Target, an anti-sigma factor from an Actinomycetes bacterium: MKTSTSASVDLALPLRKEYAQVLRLAVAGIASRLDFNWEQIEDIKLASEEAFLLVMQKKMDKNIHFNFLLRPDRIAVNVVNAHLGSFNMQSYEQKYSFFILTGLMDKVDVVPRNESYFDLKFVKKLY

Starting nanobody (VHH): QVQLVESGGGLVQPGRSLRLSCAASGYTFGDLAKAWYRQAPGKQRELVASIDSEGNTNYADSVKGRFTISRDNGKNTVYLQMNSLKPEDTAVYYCNVFVFGYWGQGTQVTVSS

In silico complex, binder last:
């Protein structure tokens, strides 16, 4: 199914492990609005969960904010204003998480807002 | 090995301009987000400017209107145009691609009469 206009969905969740399942269900429902195949939907779910767990492991935020932007040819996932630590922190887990994300999604980016807070952006294209 | 090399720093008088460059070698970063940070003596490193994959920019309040970040993905390079320099801009300037945690060695900018 193809939407004739863009749609935006915001989802705020507590940063606790039990809410990762809520995220996975929400992502499945949101991504299913486009003609993604099963493997693509799984990629989007796994990428979103990886971002959730990465931010949760920092233990700085109480909540996480996802924005999903649906376009006719893609889904863009943005983890808004997440605390990822100081710019001097280079953890092995952070590197590993970003390699995983780049294997699942077509574009992955980390955009600093300040020294500690970032937007985490990743995109899956239909084609 | 991946390296980021900053250049273009120097000693300049207040009101003058400098253009910093950061060239990457050993890896092509494409349109990944890039940033400039600076660290003055005795102070913590601070974000100066960033540019994301779509070309959106962000600036520290202290440099808005004076500094411009730009990139040339074909040259694997990011730039910082610094106009109307002030003594408080004196610092070591670093470029960074946060996703992989790469930092350059830094380039000194000194603004003094």
């Amino acid at each position: 199914m193809k939407t004739s206009t863009s749609a935006s969905v915001d989802l705020a969740l507590p940063l606790r492990k039990e809410y990762a399942q809520v995220l996975r269900l929400a992502v499945a429902g949101i991504a299913s609005r486009l003609d993604f195949n099963w493997e693509q939907i799984e990629d989007i779910k796994l990428a979103s969960e990886e971002a959730f767990l990465l931010v949760m492991q920092k233990k700085m935020d109480k909540n996480i904010h996802f924005n999903f932007l649906l376009r006719p040819d893609r889904i863009a996932v943005n983890v808004v204003n997440a605390h990822l630590g100081s710019f001097n922190m280079q953890s092995y887990e952070q590197k590993y998480s970003f390699f995983i994300l780049t294997g699942l999604m077509d574009k992955v980016d980390v955009v600093p807002r300040n020294e500690s807070y970032f937007d985490l952006k990743f995109v899956k294209k239909l084609y | 090995q991946v390296q980021l090399v900053e250049s273009g720093g120097g000693l300049v008088q207040p009101g003058r301009s400098l253009r910093l460059s950061c060239a990457a070698s050993g890896y092509t970063f494409g349109d990944l987000a890039k940033a400039w940070y600076r660290q003055a003596p005795g102070k913590q490193r601070e974000l100066v400017a960033s540019i994301d994959s779509e070309g959106n920019t962000n600036y520290a309040d202290s440099v808005k209107g004076r500094f411009t970040i730009s990139r040339d993905n074909g040259k694997n390079t990011v730039y910082l145009q610094m106009n109307s320099l002030k003594p408080e801009d004196t610092a070591v300037y670093y470029c960074n691609v946060f996703v992989f945690g790469y930092w350059g060695q830094g380039t000194q900018v000194t603004v003094s009469s």

The site comprised target strand residues K107 to P112, F118 and K121, loop residues F87, M89 and R113 to E115, and helical F98. Numbering is sequential along each chain, not by an antibody scheme. All structures and outcomes described here were computed, and none was measured.

Initially, the binder's CDR1 (D31, L32, A33) lay against target K107, D109 and V111, and CDR2 (S50, D52, N58) met target V111 to R113 and K121. CDR3 (F98, V99) covered target F98, D109, V110 and F118, while the framework reached target F87, P112 and E115. Each candidate was made from the best design at that point, called the parent.

Candidate 1, S50R/N58S/F100I/G101N, was predicted to diminish binding greatly. In the parent, binder S50 rested on target P112 and binder N58 hydrogen-bonded to the backbone of target R113. Arginine may have crowded the proline and serine fallen short of the backbone, but the candidate could not be placed reliably.

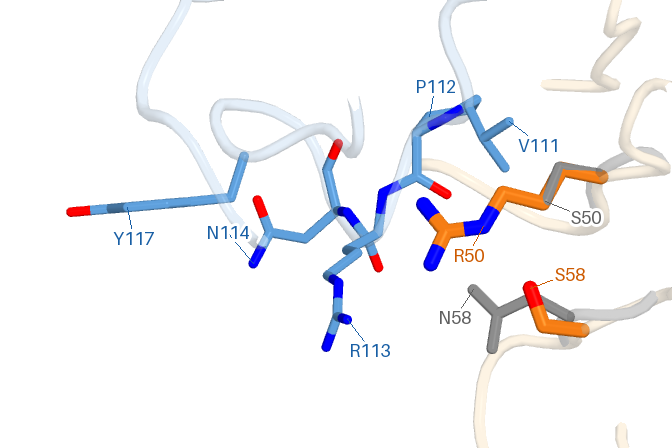
S50R/N58S overlaid on the parent's pose near target V111, P112 and R113, with old side chains gray, new ones orange and target residues blue. Each close-up shows one of several predicted models, with close polar atoms joined by dashes; the text follows the consensus of the predictions, so the two can differ.

A35L/D52G, candidate 2, was expected to reduce affinity sharply and gave no dependable complex. Glycine removed the side chain that touched target V111 and formed a salt bridge with target K121, while leucine added bulk near target P112. Either could have been responsible.

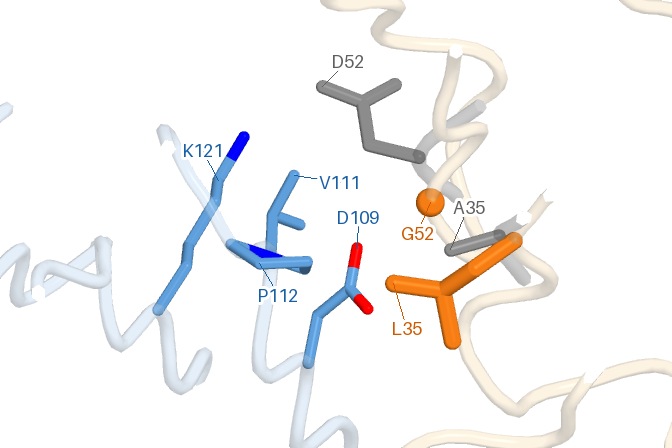
A35L/D52G beside target D109, V111, P112 and K121.

In candidate 3, L32F/A33H/S50T/F98W was predicted to be very harmful. Every mutation enlarged a residue already lying against the target strands, at D109, V111, P112 or F118. Crowding was plausible, although the binding geometry remained uncertain.

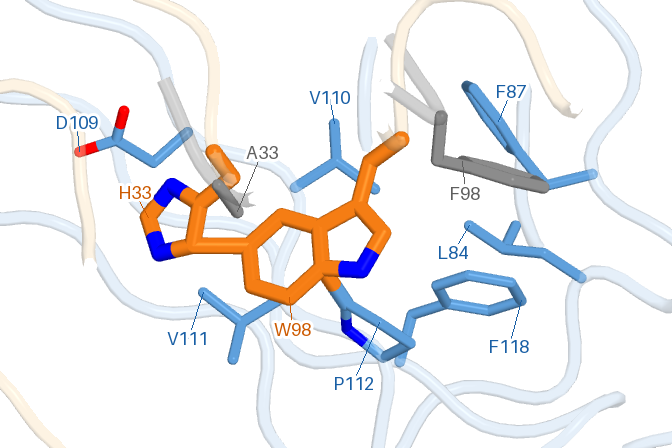
A33H/F98W among target F87, D109 to P112 and F118.

Candidate 4 carried S53G/F100L and was predicted to boost binding, so it became the parent. The old side chains had only grazed the target, and neither replacement held a steady contact. The gains appeared elsewhere: binder L47 reached target N114, binder S50 hydrogen-bonded to the target P112 backbone, and binder E54 paired with target K121. The benefit may therefore have come from a small resettling of the nanobody.

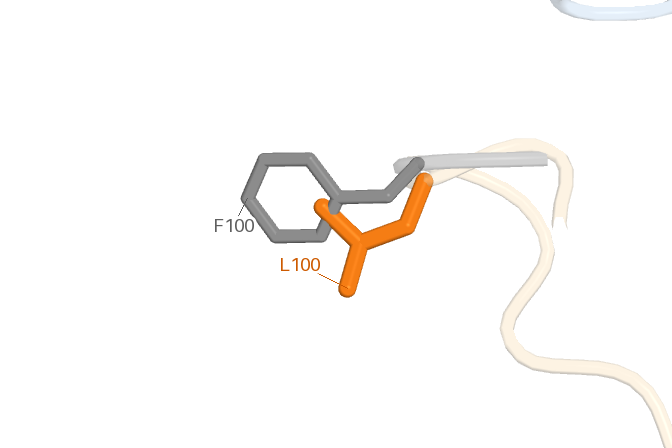
F100L, with the earlier binder overlaid on the candidate's pose and no target residue near enough to draw.

For candidate 5, L32F/S50I/F98W, a large reduction in affinity was expected. Isoleucine still touched target P112 but had no hydroxyl to bond to its backbone. Binder F32 only brushed target D109, and binder W98 lacked its predecessor's contact with target M89. The links from binder D31 to target K107 and binder N58 to target R113 also disappeared, suggesting that the added bulk displaced polar partners along the strand.

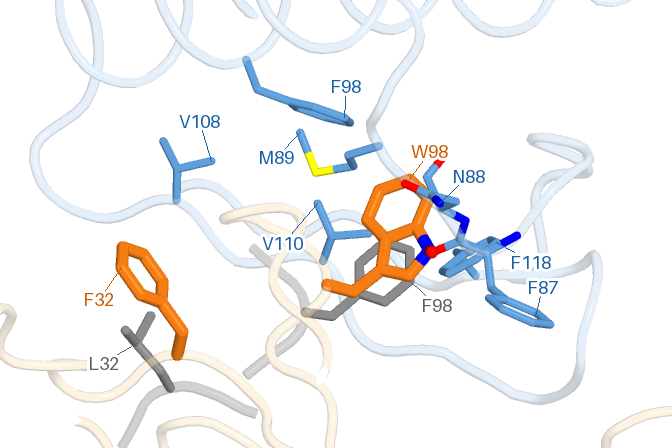
L32F/F98W with target F87, M89, V108, V110 and F118.

K34R/F98A/V99A, candidate 6, was predicted to be helpful and was carried forward. Binder A98 gave up target F87, M89 and F118, kept V110 and reached P112. Binder A99 retained all of valine's partners, binder L100 settled against target F98, and binder R34 made no lasting contact. Smaller side chains may have let CDR3 sit closer, though no mutation was tested alone.

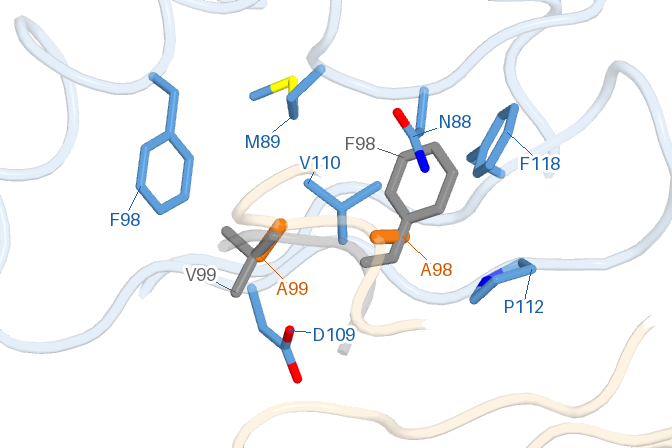
F98A/V99A facing target M89, F98, V110, P112 and F118.

Candidate 7, L32Y/E54D, was predicted to be harmless but no improvement, and the parent stayed. Tyrosine lay on target D109 as leucine had, and binder position 54 had no steady partner in either this parent or the candidate. A backbone hydrogen bond from binder G101 to target Q90 was lost at no evident cost.

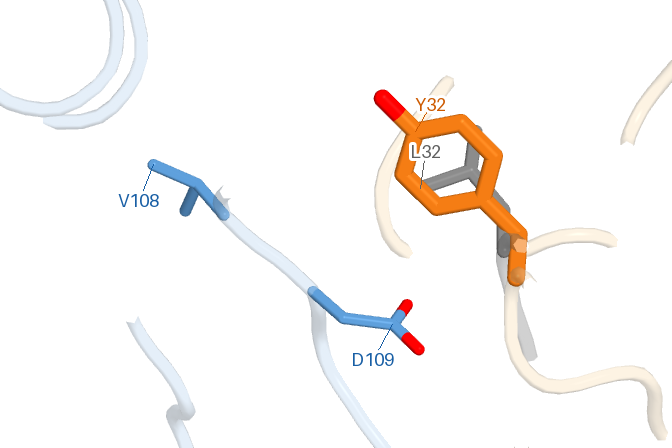
L32Y next to target V108 and D109.

With A33S/A98P/A99V, candidate 8 was expected to leave affinity about unchanged and was not kept. Serine added a hydrogen bond to target D109, proline preserved alanine's contacts, and valine extended to target V108. These gains may have been offset as binder L100 and G101 parted from target F98 and Q90.

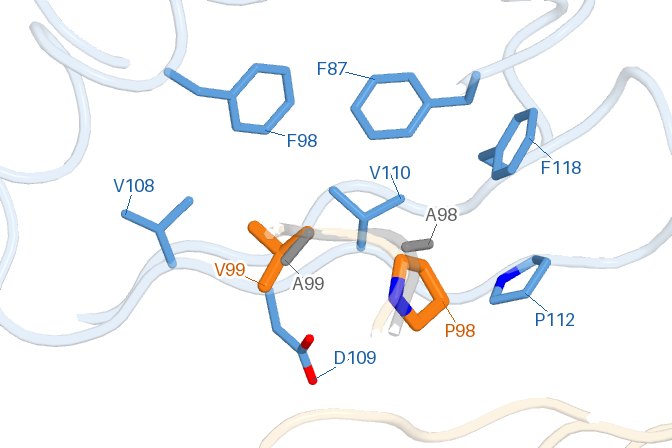
A98P/A99V near target F98, V108, D109, V110 and P112.

Candidate 9 combined T28N/L32Y/G53A/E54D and was expected to enhance affinity, making it the new parent. Of the mutated residues, only Y32 steadily touched the target, again at D109. Binder D31 now also packed against target K107, while binder G101 lost its bond to target Q90. Since L32Y/E54D had been neutral, the gain presumably required T28N, G53A or both, but the contacts did not show how.

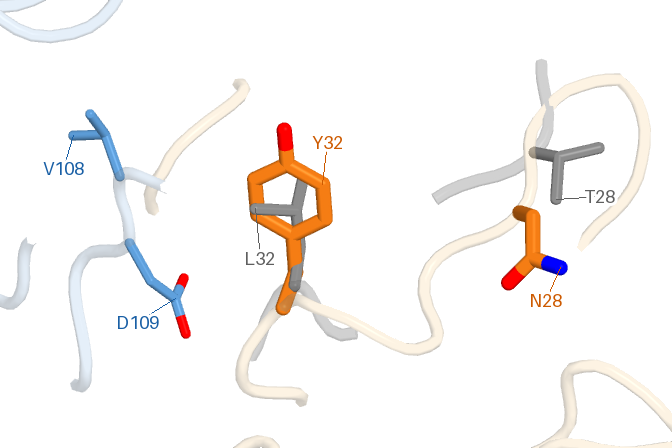
T28N/L32Y shown with target V108 and D109.

Y32A/S50Y, candidate 10, was predicted to diminish binding severely, and no credible pose emerged. Alanine removed the ring that had covered target D109. Tyrosine was probably too long to reproduce serine's close hydrogen bond to the target P112 backbone.

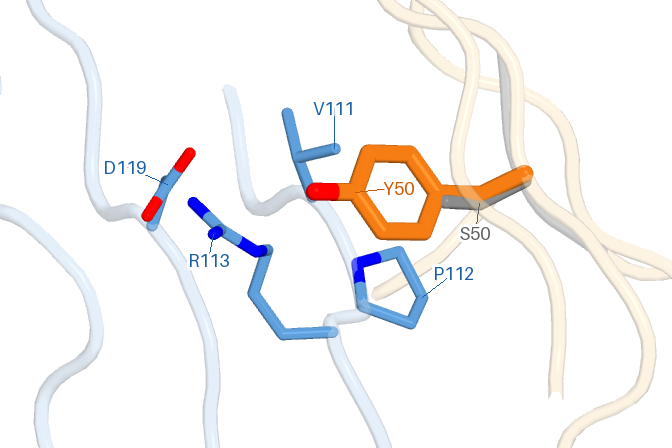
S50Y superimposed on the parent's pose, near target V111, P112, R113 and D119.

Candidate 11 introduced Y32L/S50H/A99G, a set predicted to be strongly harmful. Its placement was unresolved. Leucine had served at binder position 32 before, so the likelier causes were histidine crowding target P112 or glycine removing the methyl group near target F98, D109 and V110.

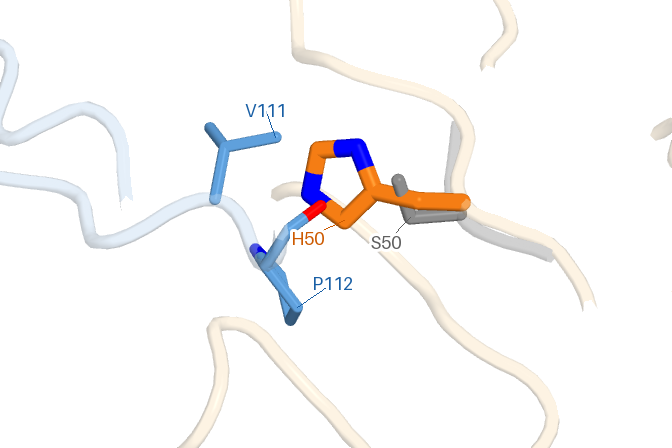
S50H placed on the parent's pose beside target V111 and P112.

Candidate 12, D52E/G101S, was predicted to leave binding much the same and was set aside. The longer glutamate kept target V111 and K121 and added a salt bridge to target R113, while serine rested on target M89. Binder D31 and N58, however, lost their packing against target K107 and R113, which may have cancelled the gains.

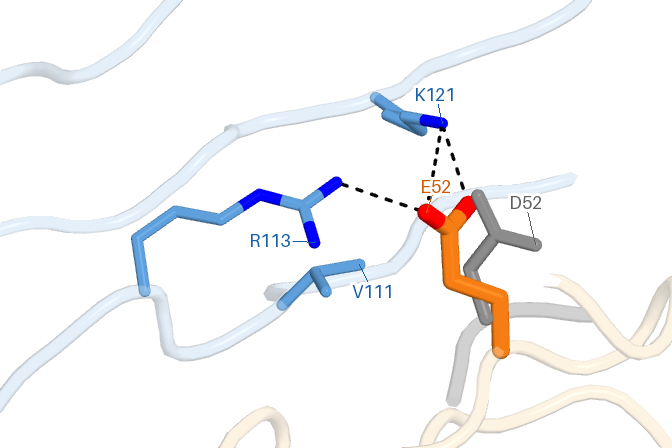
D52E with target V111, R113 and K121.

In candidate 13, D52G/N58Y was predicted to be harmless, without displacing the parent. Glycine gave up the salt bridge to target K121, but binder D54 took it over. Binder Y58 lay across target V111 and R113 and hydrogen-bonded to target R113 and D119. Such compensation could explain why D52G was tolerated here, although the absence of candidate 2's A35L might also have mattered.

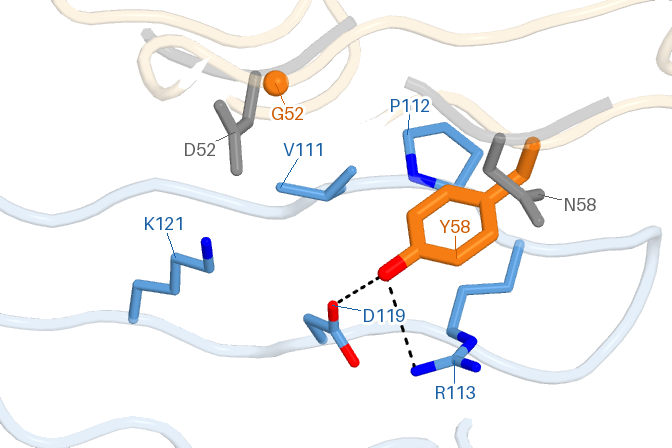
D52G/N58Y among target V111, P112, R113, D119 and K121.

N28D/A98R/L100H, candidate 14, was expected to reduce affinity greatly and yielded no trustworthy structure. In the parent, binder A98 faced target V110 and P112, and binder L100 faced target F98. These nonpolar surfaces probably suited neither a long, charged arginine nor a polar histidine.

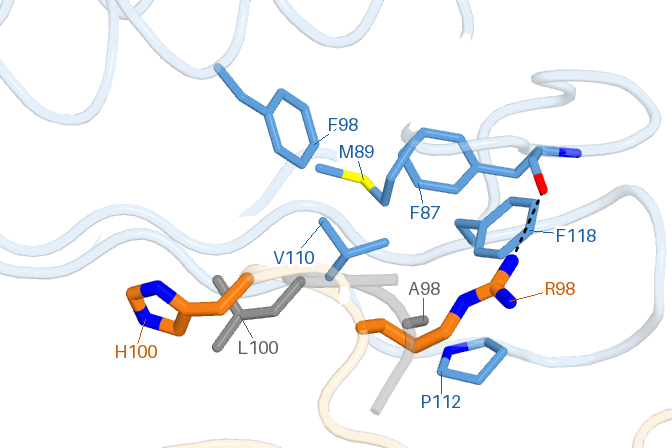
A98R/L100H near target F87, M89, F98, V110 and P112.

For candidate 15, S50K/N96D/A98R/G101A, binding was predicted to diminish steeply. Three charged side chains replaced neutral ones around target P112, where burying them would be costly. With no reliable pose, that explanation remained an inference.

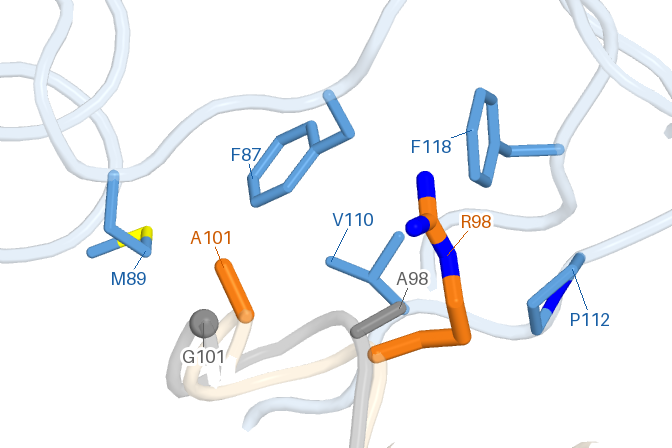
A98R/G101A overlaid on the parent's pose, with target M89, V110, P112 and F118.

Candidate 16, Y32E/N96D, was predicted to be highly harmful and could not be positioned with confidence. Glutamate replaced the ring lying on target D109 and may have been repelled by that acid. Aspartate also put a charge near target P112, which asparagine had only skimmed.

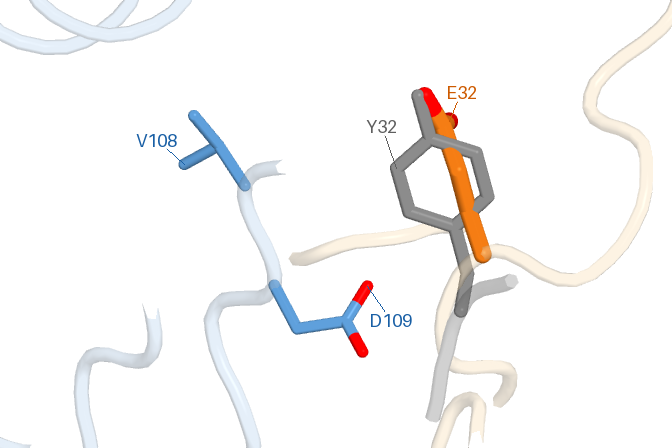
Y32E beside target V108 and D109.

D31E/Y32F/A98L/A99P, candidate 17, was expected to reduce affinity by a wide margin. Yet binder E31 kept the salt bridge to target K107, binder F32 and P99 kept their predecessors' partners, and binder L98 added target F87, N88 and F118. The contacts did not explain the result, and a broader footprint was evidently no guarantee of a better prediction.

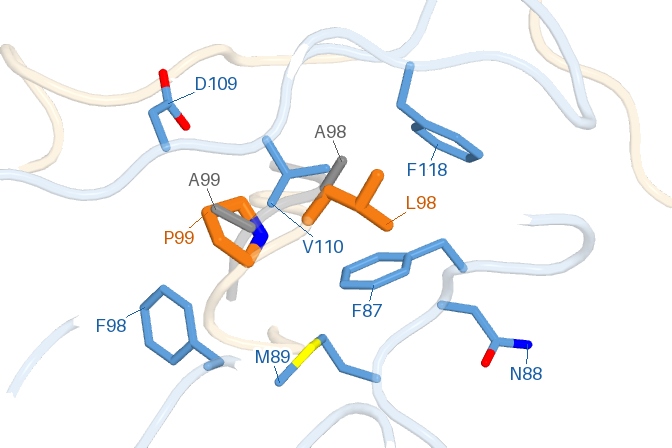
A98L/A99P with target F87, N88, F98, V110 and F118.

Candidate 18 carried D52V/L100V/G101A and was predicted to diminish binding drastically. Binder V52 still touched target V111 but could not pair with target K121, and the shorter binder V100 no longer reached target F98. Binder A101 made only glancing contacts. Binder S50 lost its hydrogen bond to target P112, and binder N58 and A98 lost packing on target R113 and P112, suggesting a wider loosening.

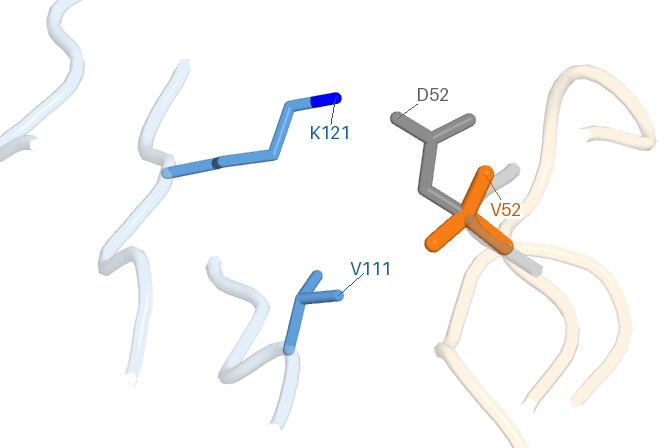
D52V next to target V111 and K121.

The best design overall was candidate 9: QVQLVESGGGLVQPGRSLRLSCAASGYNFGDYARAWYRQAPGKQRELVASIDADGNTNYADSVKGRFTISRDNGKNTVYLQMNSLKPEDTAVYYCNVAALGYWGQGTQVTVSS

It carried T28N/L32Y/K34R/S53A/E54D/F98A/V99A/F100L, accumulated from candidates 4, 6 and 9. It was predicted to bind far better than the starting nanobody, with moderate confidence in the modelled interface.

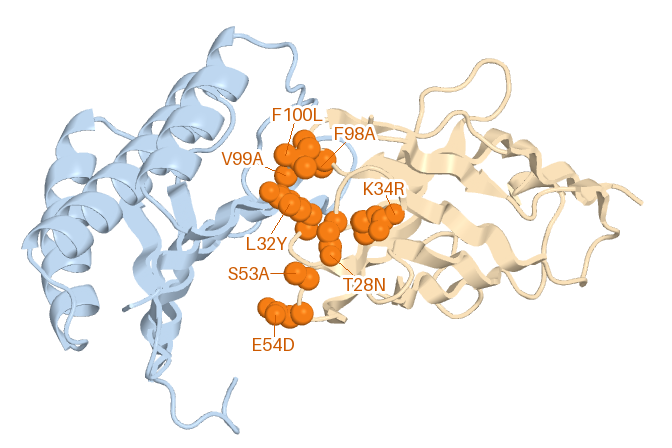
The final complex, with the target pale blue, the binder pale orange and side chains that differ from the start as orange spheres.

The predictions favored a binder that followed the target strand from K107 to P112 closely. In CDR1, this meant an acid at 31 for target K107, leucine or tyrosine at 32 over target D109, and a small residue at 33 whose backbone bonded to that aspartate. In CDR2, it meant serine at 50 for the target P112 backbone, asparagine or tyrosine at 58 for target R113, and an acid within reach of target K121, usually at 52. In CDR3, compact nonpolar residues suited the surface formed by target F98, V110 and P112: alanine or proline at 98, alanine or valine at 99, and leucine at 100. Framework L47 held target P112 to E115.

The predictions disfavored every candidate that replaced binder S50, as well as those with tryptophan, leucine or arginine at 98, glycine or proline at 99, an acid at 32 or 96, or an uncompensated loss of the acid at 52. Because mutations always came in groups, these preferences were inferred from patterns across candidates and were not established for single residues.